A binder for this site on a bacterial DUF4258 domain-containing protein faces a mixed chemical problem. A loop rich in acidic residues lies beside strands bearing hydrophobic side chains and a helix bearing histidine and arginine, so a single binding surface has to cope with both signs of charge and with nonpolar patches.

The target sequence is: MSGLTFTSILWDRDDDPEGNVPHIARHNVTTEEVEDVFKKPTGTGTSRSSGRPIVFGDTRAGRHIMVAYEGIDASTAYPITAYEVRKRRRP

The binder is an antibody Fv, which starts as: VH: EVQLVESGAEVKKPGSSVKVSCKASGYRFITRAIHWVRQAPGQGLEWMGGIIPLKDKIYYAQKFQGRVTITADESTSTAYMELSSLRSEDTAVYYCARQKIGSSGAMDVWGQGTTVTVSS VL: QSALTQPASVSGSLGQSVTISCTGTSSDFRGQSDVSWYQQHPGKAPNLMIYEFHRSPGVSNRFSGSKSGNTASLTISGLQAEDEADYYCSSSTSNYNPVFGGGTKLTVL

Predicted complex (target, then binder):
């Protein structure tokens, strides 16, 4: 997972009601949960519909979360959306 | 306080060009597409094109292909739309708009509009 | 020029409900969640009211969106004078190119 070792996550300003925090919150996912996913990814992929990179991980509470994001630079990720998913079967 | 601030009104002669600017603030400019939409007096909204700065991708409505040029300058957080070979039918208000996060084309923040008048 | 069809005008009395329709093809409506509605008061920029049946921040719950087949609908209940405006639907088509309806002028009687 060396290509996904981001050291920071860009969260939009608190005063943008259309920022990524409230957008992700509609799916009942917190910023802490997104950060957990980036810290300990369990899988990666690419969205077939948008081409965005995807990362999967488990939160401390055992939720399996998918995060779609854009890489701003080599060290910073910008989360676009996130939601709880079923664990994928290993190939 | 996310804002898109457009350049001032323009009066142009037929056959000339106009370049409208759209300065973004309050968010990271490269993360969202910017669309250009115009509205002739008494008429509806018409999408002209858009730019996704992060992916360096530009899309044009077929109607405007060849007459419109859309660009962005990341260093100034500014998008531009240039329309050439102006005609009287190009008299309109020109809006820039930010694409809503996670959507494929919804527009959540709009500029104030730039009135362009084309007359002899 | 629009691929989405809206009535040119609708009217309703204060306190009543109105519904504005937006009809397209199956290619215009890529699932239930891709339609947007904008309100525009005279001299102002459009304002996004609803995306994928979710109201934008600060939008009254008197506004709701729905879709059946190739027709999306905006319903405004408890009509107020300030609801008098132009309303546009939009959908994102294939190739990431949004299209707008022709617009509907709402008159509050």
């Amino acid at each position: 997972m060396s290509g996904l070792t981001f050291t920071s996550i860009l969260w939009d300003r608190d005063d943008d009601p259309e920022g990524n925090v409230p957008h992700i919150a509609r799916h009942n996912v917190t910023t802490e949960e997104v950060e957990d996913v980036f810290k300990k990814p369990t899988g990666t992929g690419t969205s077939r519909s948008s081409g965005r990179p995807i990362v999967f991980g488990d939160t401390r509470a055992g939720r399996h979360i998918m995060v779609a994001y854009e890489g701003i630079d080599a060290s910073t990720a910008y989360p676009i959306t996130a939601y709880e998913v079923r664990k994928r079967r290993r190939p | 306080e996310v804002q898109l601030v457009e350049s001032g009104a323009e009066v142009k002669k037929p056959g000339s060009s106009v370049k409208v600017s759209c300065k973004a603030s309050g968010y990271r400019f490269i993360t969202r597409a910017i669309h250009w939409v115009r509205q002739a007096p008494g008429q509806g909204l018409e999408w002209m094109g858009g730019i996704i700065p992060l992916k360096d991708k530009i899309y044009y409505a077929q109607k405007f292909q060849g007459r419109v040029t859309i660009t962005a300058d990341e260093s100034t957080s500014t998008a531009y739309m240039e329309l050439s070979s102006l005609r009287s039918e190009d008299t309109a208000v020109y809006y820039c708009a930010r694409q809503k996060i996670g959507s494929s084309g919804a527009m959540d923040v709009w500029g104030q509009g730039t009135t362009v008048t084309v007359s002899s | 020029q629009s691929a989405l069809t809206q009535p040119a005008s609708v009217s309703g009395s204060l306190g009543q409900s109105v519904t504005i329709s937006c009809t397209g093809t199956s290619s215009d409506f890529r699932g239930q969640s891709d339609v947007s509605w904008y309100q525009q008061h005279p001299g102002k920029a459009p304002n996004l009211m609803i995306y994928e049946f979710h109201r934008s921040p600060g939008v009254s719950n008197r506004f709701s969106g729905s879709k059946s087949g190739n027709t999306a609908s905006l319903t405004i209940s408890g009509l107020q004078a300030e609801d008098e405006a132009d309303y546009y639907c939009s959908s994102s088509t294939s190739n990431y190119n949004p299209v707008f309806g022709g617009g509907t002028k709402l008159t509050v009687l």

Residues are numbered sequentially along each chain, not by an antibody numbering scheme. All structures and effects here come from comparing computer predictions of the complex, and none is measured. Each trial is judged against the working design, the best variant up to that point.

Up, down or flat: where does binding go after heavy-chain Lys100→Arg?

Result: Down, in the prediction. Lys100, in CDR-H3, forms a salt bridge with target Glu18 while lying close to the positive charge of target Arg26. With arginine there, no reliable bound arrangement emerges. Positive charge alone appears insufficient, and the broader guanidinium group may fit poorly between these neighbours. The working design keeps lysine.

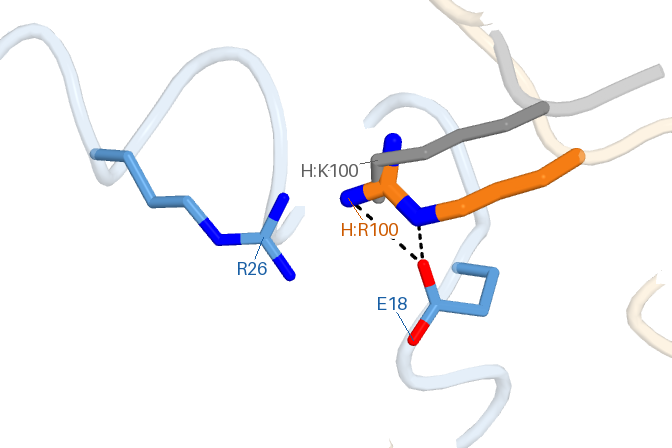
Heavy-chain Lys100→Arg beside target Glu18 and Arg26, with the old side chain in gray, the new one in orange and target residues in blue. Only one of the repeated predictions is pictured each time, with dashes for its possible hydrogen bonds; the discussion ignores those that don't recur across predictions.

Is heavy-chain Leu54→Ile, together with heavy-chain Arg98→Gln, deleterious to binding?

Result: Yes, the pair is predicted to be deleterious. Leu54 in CDR-H2 rests against target Glu70, and Arg98 in CDR-H3 forms a salt bridge with target Asp16. Isoleucine branches closer to the backbone, and glutamine has no charge to offer the aspartate. Either could matter, but they change together and the variant's placement is uncertain, so neither can be singled out. Both are dropped.

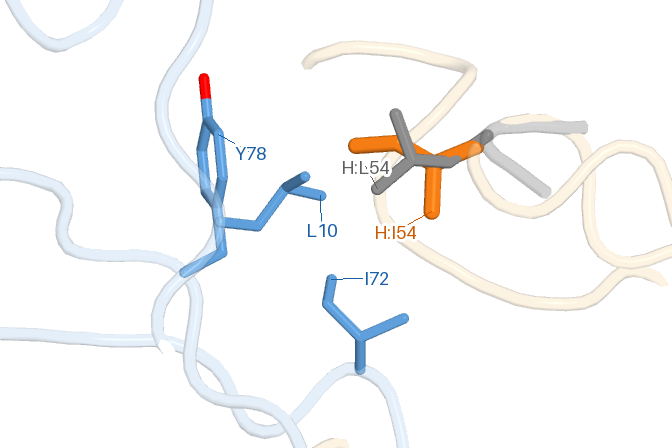
Heavy-chain Leu54→Ile, with the old binder overlaid on the new pose, near target Leu10, Ile72 and Tyr78.

Should you expect heavy-chain Ile101→Arg to leave binding intact, or change it?

Result: Change it, for the worse, according to the prediction. Ile101 in CDR-H3 nestles among target Asn20, His23, Tyr78 and Ile80. The arginine variant cannot be positioned with confidence. A long, charged side chain probably suits this partly hydrophobic spot less than a compact, nonpolar one, and isoleucine stays.

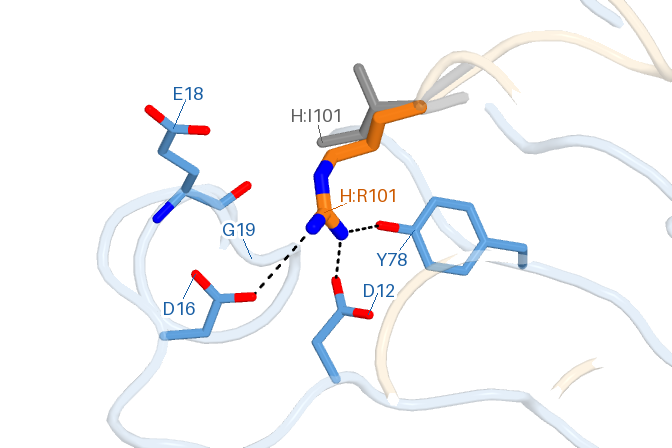
Heavy-chain Ile101→Arg, with the old binder overlaid on the new pose, near target Asp12, Asp16, Glu18 and Tyr78.

Is binding up, down or flat after heavy-chain Gly26→Phe?

Result: Predicted binding is down. Gly26 in CDR-H1 only grazes target Arg13, and the phenylalanine variant gives no dependable complex, so the contacts explain little. Glycine takes up minimal room and permits unusual backbone angles, either of which this loop may need. It remains in place.

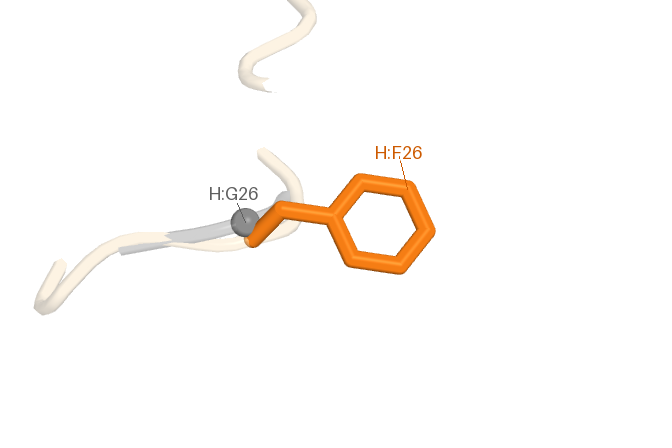
Heavy-chain Gly26→Phe, with the old binder overlaid on the new pose and no target residue near enough to draw.

Does heavy-chain Lys100→Gly harm binding to the target?

Result: Yes, it is computed to be harmful. Glycine removes the side chain that pairs with target Glu18, and the binder's position becomes uncertain. Any relief from repulsion by target Arg26 seems not to compensate. Since arginine also fares worse, the likely preference is for lysine's combination of charge and slender shape, which the working design retains.

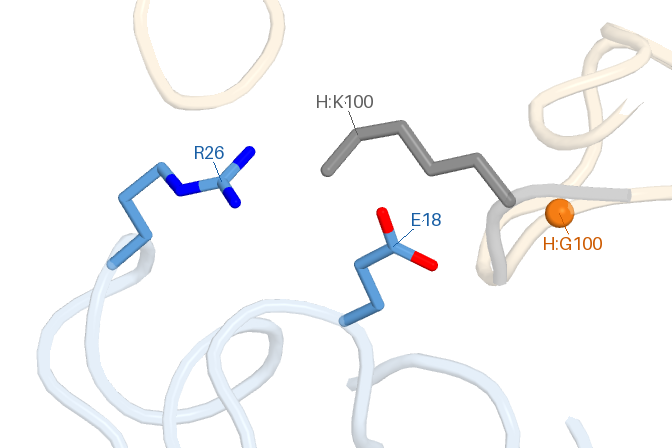
Heavy-chain Lys100→Gly with target Glu18 and Arg26.

Will heavy-chain Arg28→Phe leave binding as it is, or change it?

Result: The predicted change is for the worse. Arg28 in CDR-H1 lies against target Leu10, presumably through the hydrocarbon part of its side chain. Phenylalanine might seem a natural partner for leucine, yet the variant has no trustworthy bound position. Its rigid, bulky ring may be hard to accommodate, and the substitution is set aside.

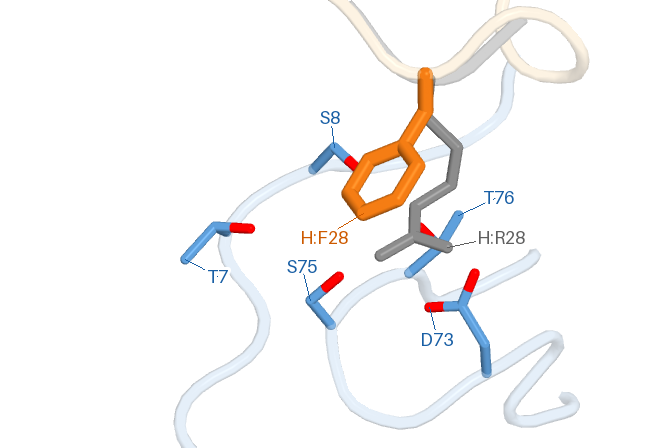
Heavy-chain Arg28→Phe, with the old binder overlaid on the new pose, near target Thr7, Ser8, Asp73, Ser75 and Thr76.

Up, down or flat: what happens to binding after heavy-chain Asp108→Ala?

Result: Up, as modelled. Asp108 in CDR-H3 presses against target Glu18, bringing two negative charges together. Alanine keeps the contact without the charge, so the gain probably comes from removing repulsion. An interface can improve by shedding an unfavorable interaction as well as by adding a favorable one. Ala108 joins the working design.

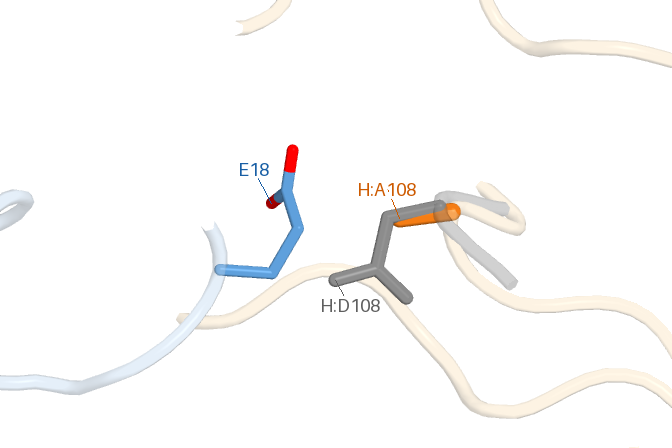
Heavy-chain Asp108→Ala with target Glu18.

Is heavy-chain Ile101→Asn deleterious to binding?

Result: Yes, and the predicted loss is large. In the working design, Ile101 contacts target Asn20, His23 and Ile80, whereas with asparagine the complex cannot be reliably modelled. Asparagine is close to isoleucine in size, but its amide needs hydrogen-bond partners when shielded from water. Taken with the arginine trial, this suggests that the position needs a nonpolar side chain. Isoleucine is kept.

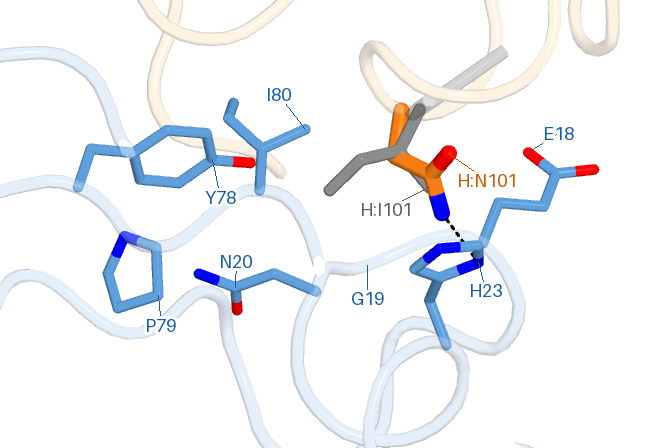
Heavy-chain Ile101→Asn among target residues including Asn20, His23, Tyr78 and Ile80.

Should you expect heavy-chain Ile101→Leu to preserve binding, or alter it?

Result: Preserve it, with predicted binding about the same. Leucine maintains the contacts with target Asn20, His23 and Ile80 and also reaches target Tyr78, without a clear benefit. Hydrophobic character at this size seems to matter more than where the side chain branches. With nothing gained, the working design continues with isoleucine.

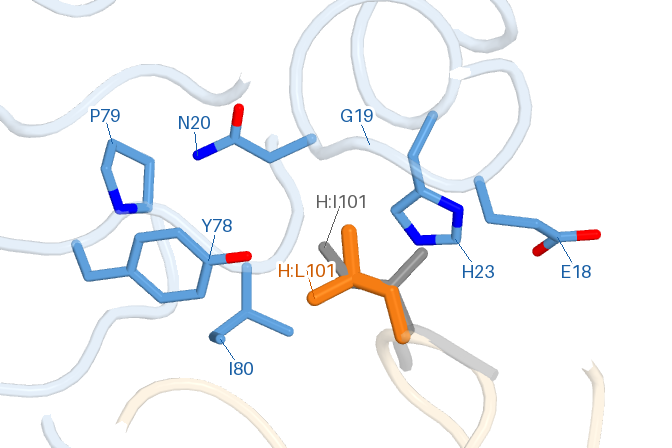
Heavy-chain Ile101→Leu among target residues including Asn20, His23, Tyr78 and Ile80.

Does binding go up, go down or stay flat after heavy-chain Ile52→Tyr?

Result: Up, by a large predicted margin. Ile52 in CDR-H2 has no consistent contact with the target, and tyrosine only brushes target Glu70. So light a touch does not explain so large a gain. The ring might support the loop that presents heavy-chain Leu54 and Lys55 to the target, though that is conjecture. Tyr52 is carried forward alongside Ala108.

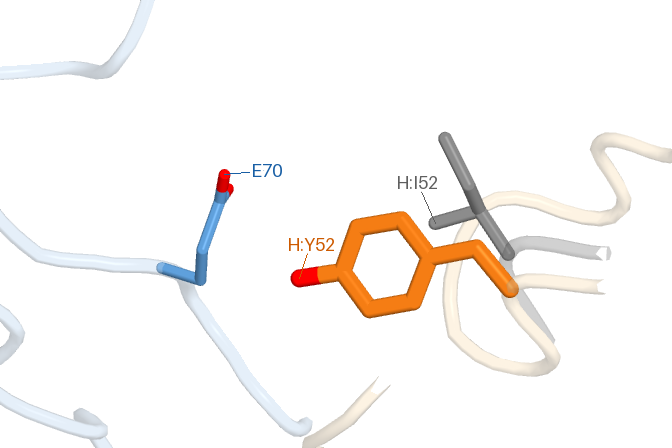
Heavy-chain Ile52→Tyr with target Glu70.

Is heavy-chain Leu54→Phe detrimental to binding?

Result: Yes, strongly so in the prediction. Leu54 now lies against target Glu70 and Ile72, and phenylalanine touches the same residues. Elsewhere, however, light-chain Pro57 loses its contact with target Glu18. One reading is that the larger ring shifts how the whole antibody sits, disturbing another part of the interface. Leucine stays.

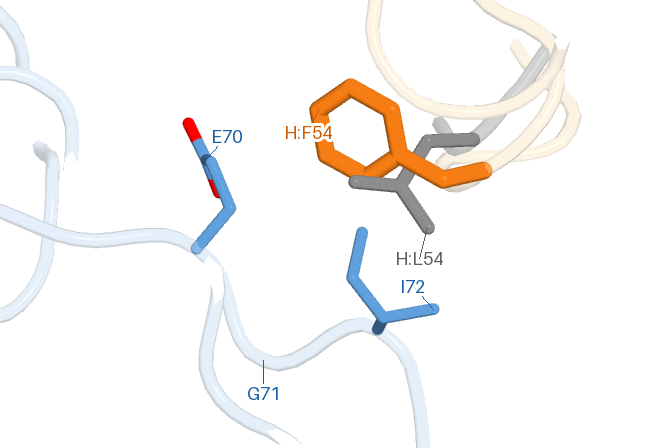
Heavy-chain Leu54→Phe with target Glu70, Gly71 and Ile72.

Would heavy-chain Tyr27→Leu leave binding intact, or change it?

Result: Change it, with computed binding much worse. Tyr27 in CDR-H1 makes only glancing contact with target Asp16, and leucine skims both target Arg13 and Asp16. The clearer differences lie elsewhere: heavy-chain Lys100 gains packing against target Glu18, while light-chain Pro57 loses its contacts with target Pro17 and Glu18. The tyrosine may help shape its loop and thereby set the binder's orientation. It is retained.

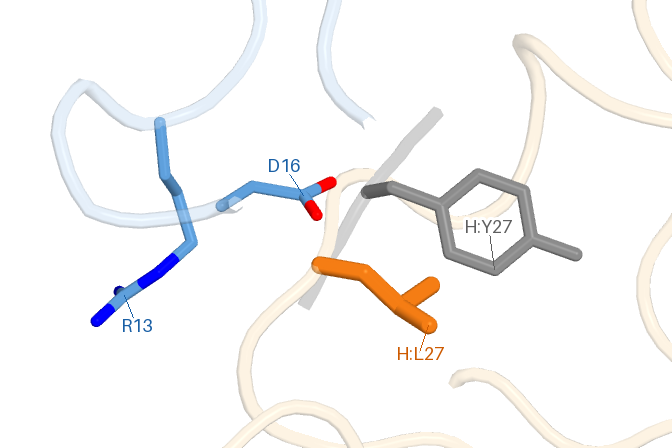
Heavy-chain Tyr27→Leu with target Arg13 and Asp16.

Up, down or flat: how does binding respond to heavy-chain Ala108→Asp combined with light-chain Ser56→Ala?

Result: Far down, as predicted. Aspartate at heavy-chain position 108 again puts a negative charge against target Glu18. Light-chain position 56, in CDR-L2, has only marginal contact with that glutamate, as either serine or alanine. Renewed repulsion is the likelier cause, given the earlier trial of position 108 alone, but a contribution from the serine substitution cannot be excluded. Neither is adopted.

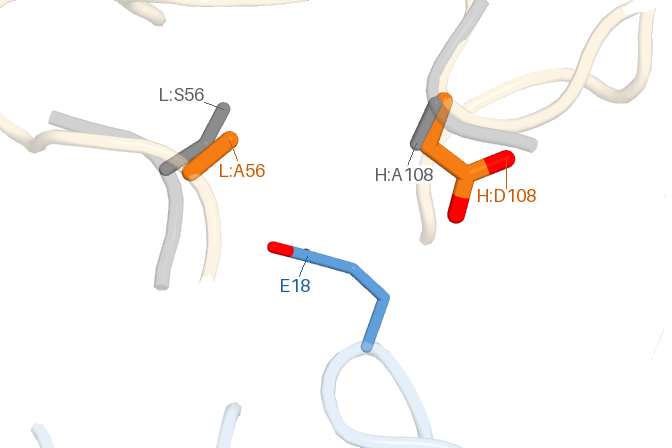
Heavy-chain Ala108→Asp and light-chain Ser56→Ala with target Glu18.

Is heavy-chain Arg28→Val deleterious to binding?

Result: No, it is predicted to be roughly neutral. Valine leans on target Leu10 as arginine does, which suggests that this contact needs some hydrocarbon surface but no positive charge. Phenylalanine's poorer showing, on an earlier working design, may therefore reflect its bulk or shape. Arg28 remains, since valine offers no clear advantage.

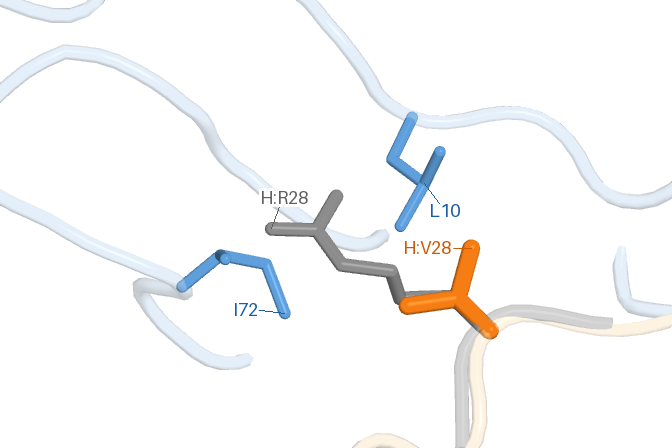
Heavy-chain Arg28→Val with target Leu10 and Ile72.

Should you expect light-chain Ser56→Asp to leave binding untouched, or change it?

Result: Expect a change for the worse. Serine sits just within reach of target Glu18, and aspartate places a like charge beside it. The neighbouring light-chain Pro57 also loses its contact with that glutamate. Repulsion is a plausible explanation, echoing heavy-chain position 108 from the other chain. The working design keeps serine.

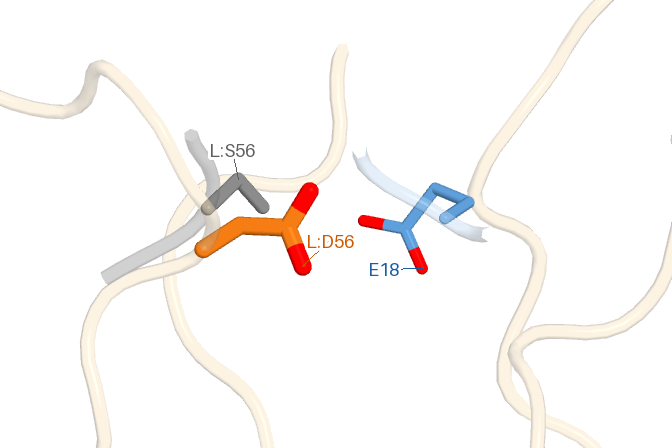
Light-chain Ser56→Asp with target Glu18.

Is binding up, down or flat after heavy-chain Gly102→Asp together with light-chain His54→Glu?

Result: Up, in the prediction. Gly102 in CDR-H3 scarcely meets target His23 and Ile80. Aspartate there forms a hydrogen bond with target His23 and a salt bridge with target Arg52, and fits against target His23, Ile80 and Thr81. In CDR-L2, His54 rests against target Arg26 and hydrogen-bonds to it, while glutamate keeps the packing and forms a salt bridge. Both new acids find positive partners, which probably explains the gain, although their separate contributions are unknown. Both enter the working design.

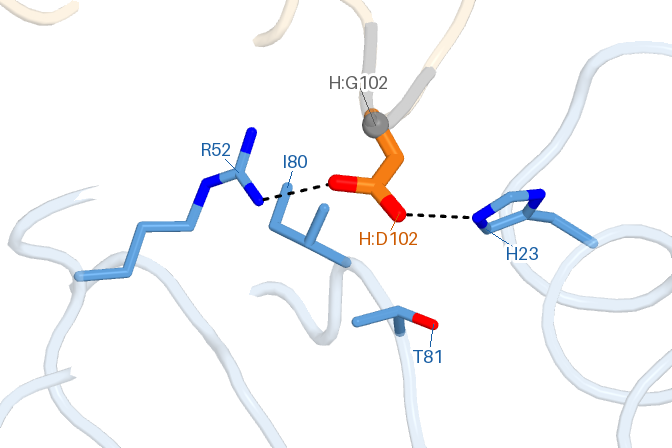
Heavy-chain Gly102→Asp with target His23, Arg52, Ile80 and Thr81.

The best design of the series thus carries heavy-chain Ile52→Tyr, Gly102→Asp and Asp108→Ala, plus light-chain His54→Glu. Its predicted binding is far better than that of the starting design, and its interface is modelled with confidence.

Its sequence is: VH: EVQLVESGAEVKKPGSSVKVSCKASGYRFITRAIHWVRQAPGQGLEWMGGIYPLKDKIYYAQKFQGRVTITADESTSTAYMELSSLRSEDTAVYYCARQKIDSSGAMAVWGQGTTVTVSS VL: QSALTQPASVSGSLGQSVTISCTGTSSDFRGQSDVSWYQQHPGKAPNLMIYEFERSPGVSNRFSGSKSGNTASLTISGLQAEDEADYYCSSSTSNYNPVFGGGTKLTVL

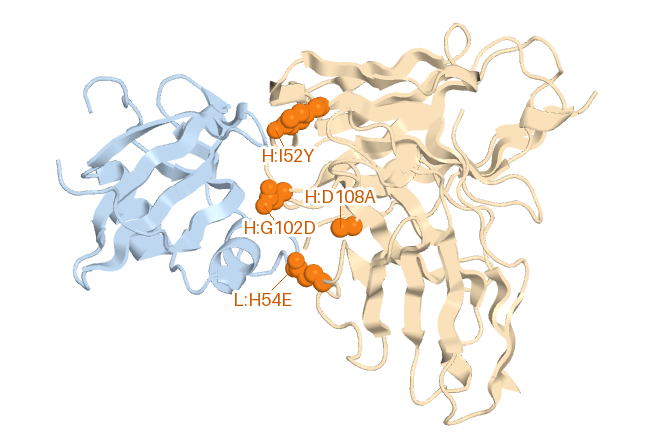
The whole final complex, with the target in pale blue, the binder in pale orange and the side chains that differ from the start as orange spheres.

The predictions favor a binder that matches this target's charges locally. Facing the acidic loop, heavy-chain Arg32, Arg98 and Lys100 pair with target Asp12, Asp16 and Glu18, respectively, with lysine preferred over arginine or glycine at position 100. Heavy-chain Arg32 also hydrogen-bonds to target Tyr78 and the backbone of target Glu18, and heavy-chain Lys55 pairs with target Glu70. Opposite target Arg52 and Arg26, the favored charge reverses, with acids at heavy-chain 102 and light-chain 54, tested only as a pair.

For packing, the predictions favor nonpolar side chains of moderate size: isoleucine or leucine at heavy-chain 101, against target Asn20, His23 and Ile80, and leucine at heavy-chain 54, against target Glu70 and Ile72. Heavy-chain Ile30 and Thr31 cover target Ile72 and Tyr78, light-chain Pro57 meets target Pro17 and Glu18, and either arginine or valine serves at heavy-chain 28 beside target Leu10. Heavy-chain Gly26, Tyr27 and Tyr52 are favored despite little direct contact, perhaps because they shape their loops.

The same predictions argue against phenylalanine at heavy-chain 26, 28 or 54, and against polar or charged residues at heavy-chain 101. They also disfavor negative charge next to target Glu18, where small, uncharged residues, alanine at heavy-chain 108 and serine at light-chain 56, fare better.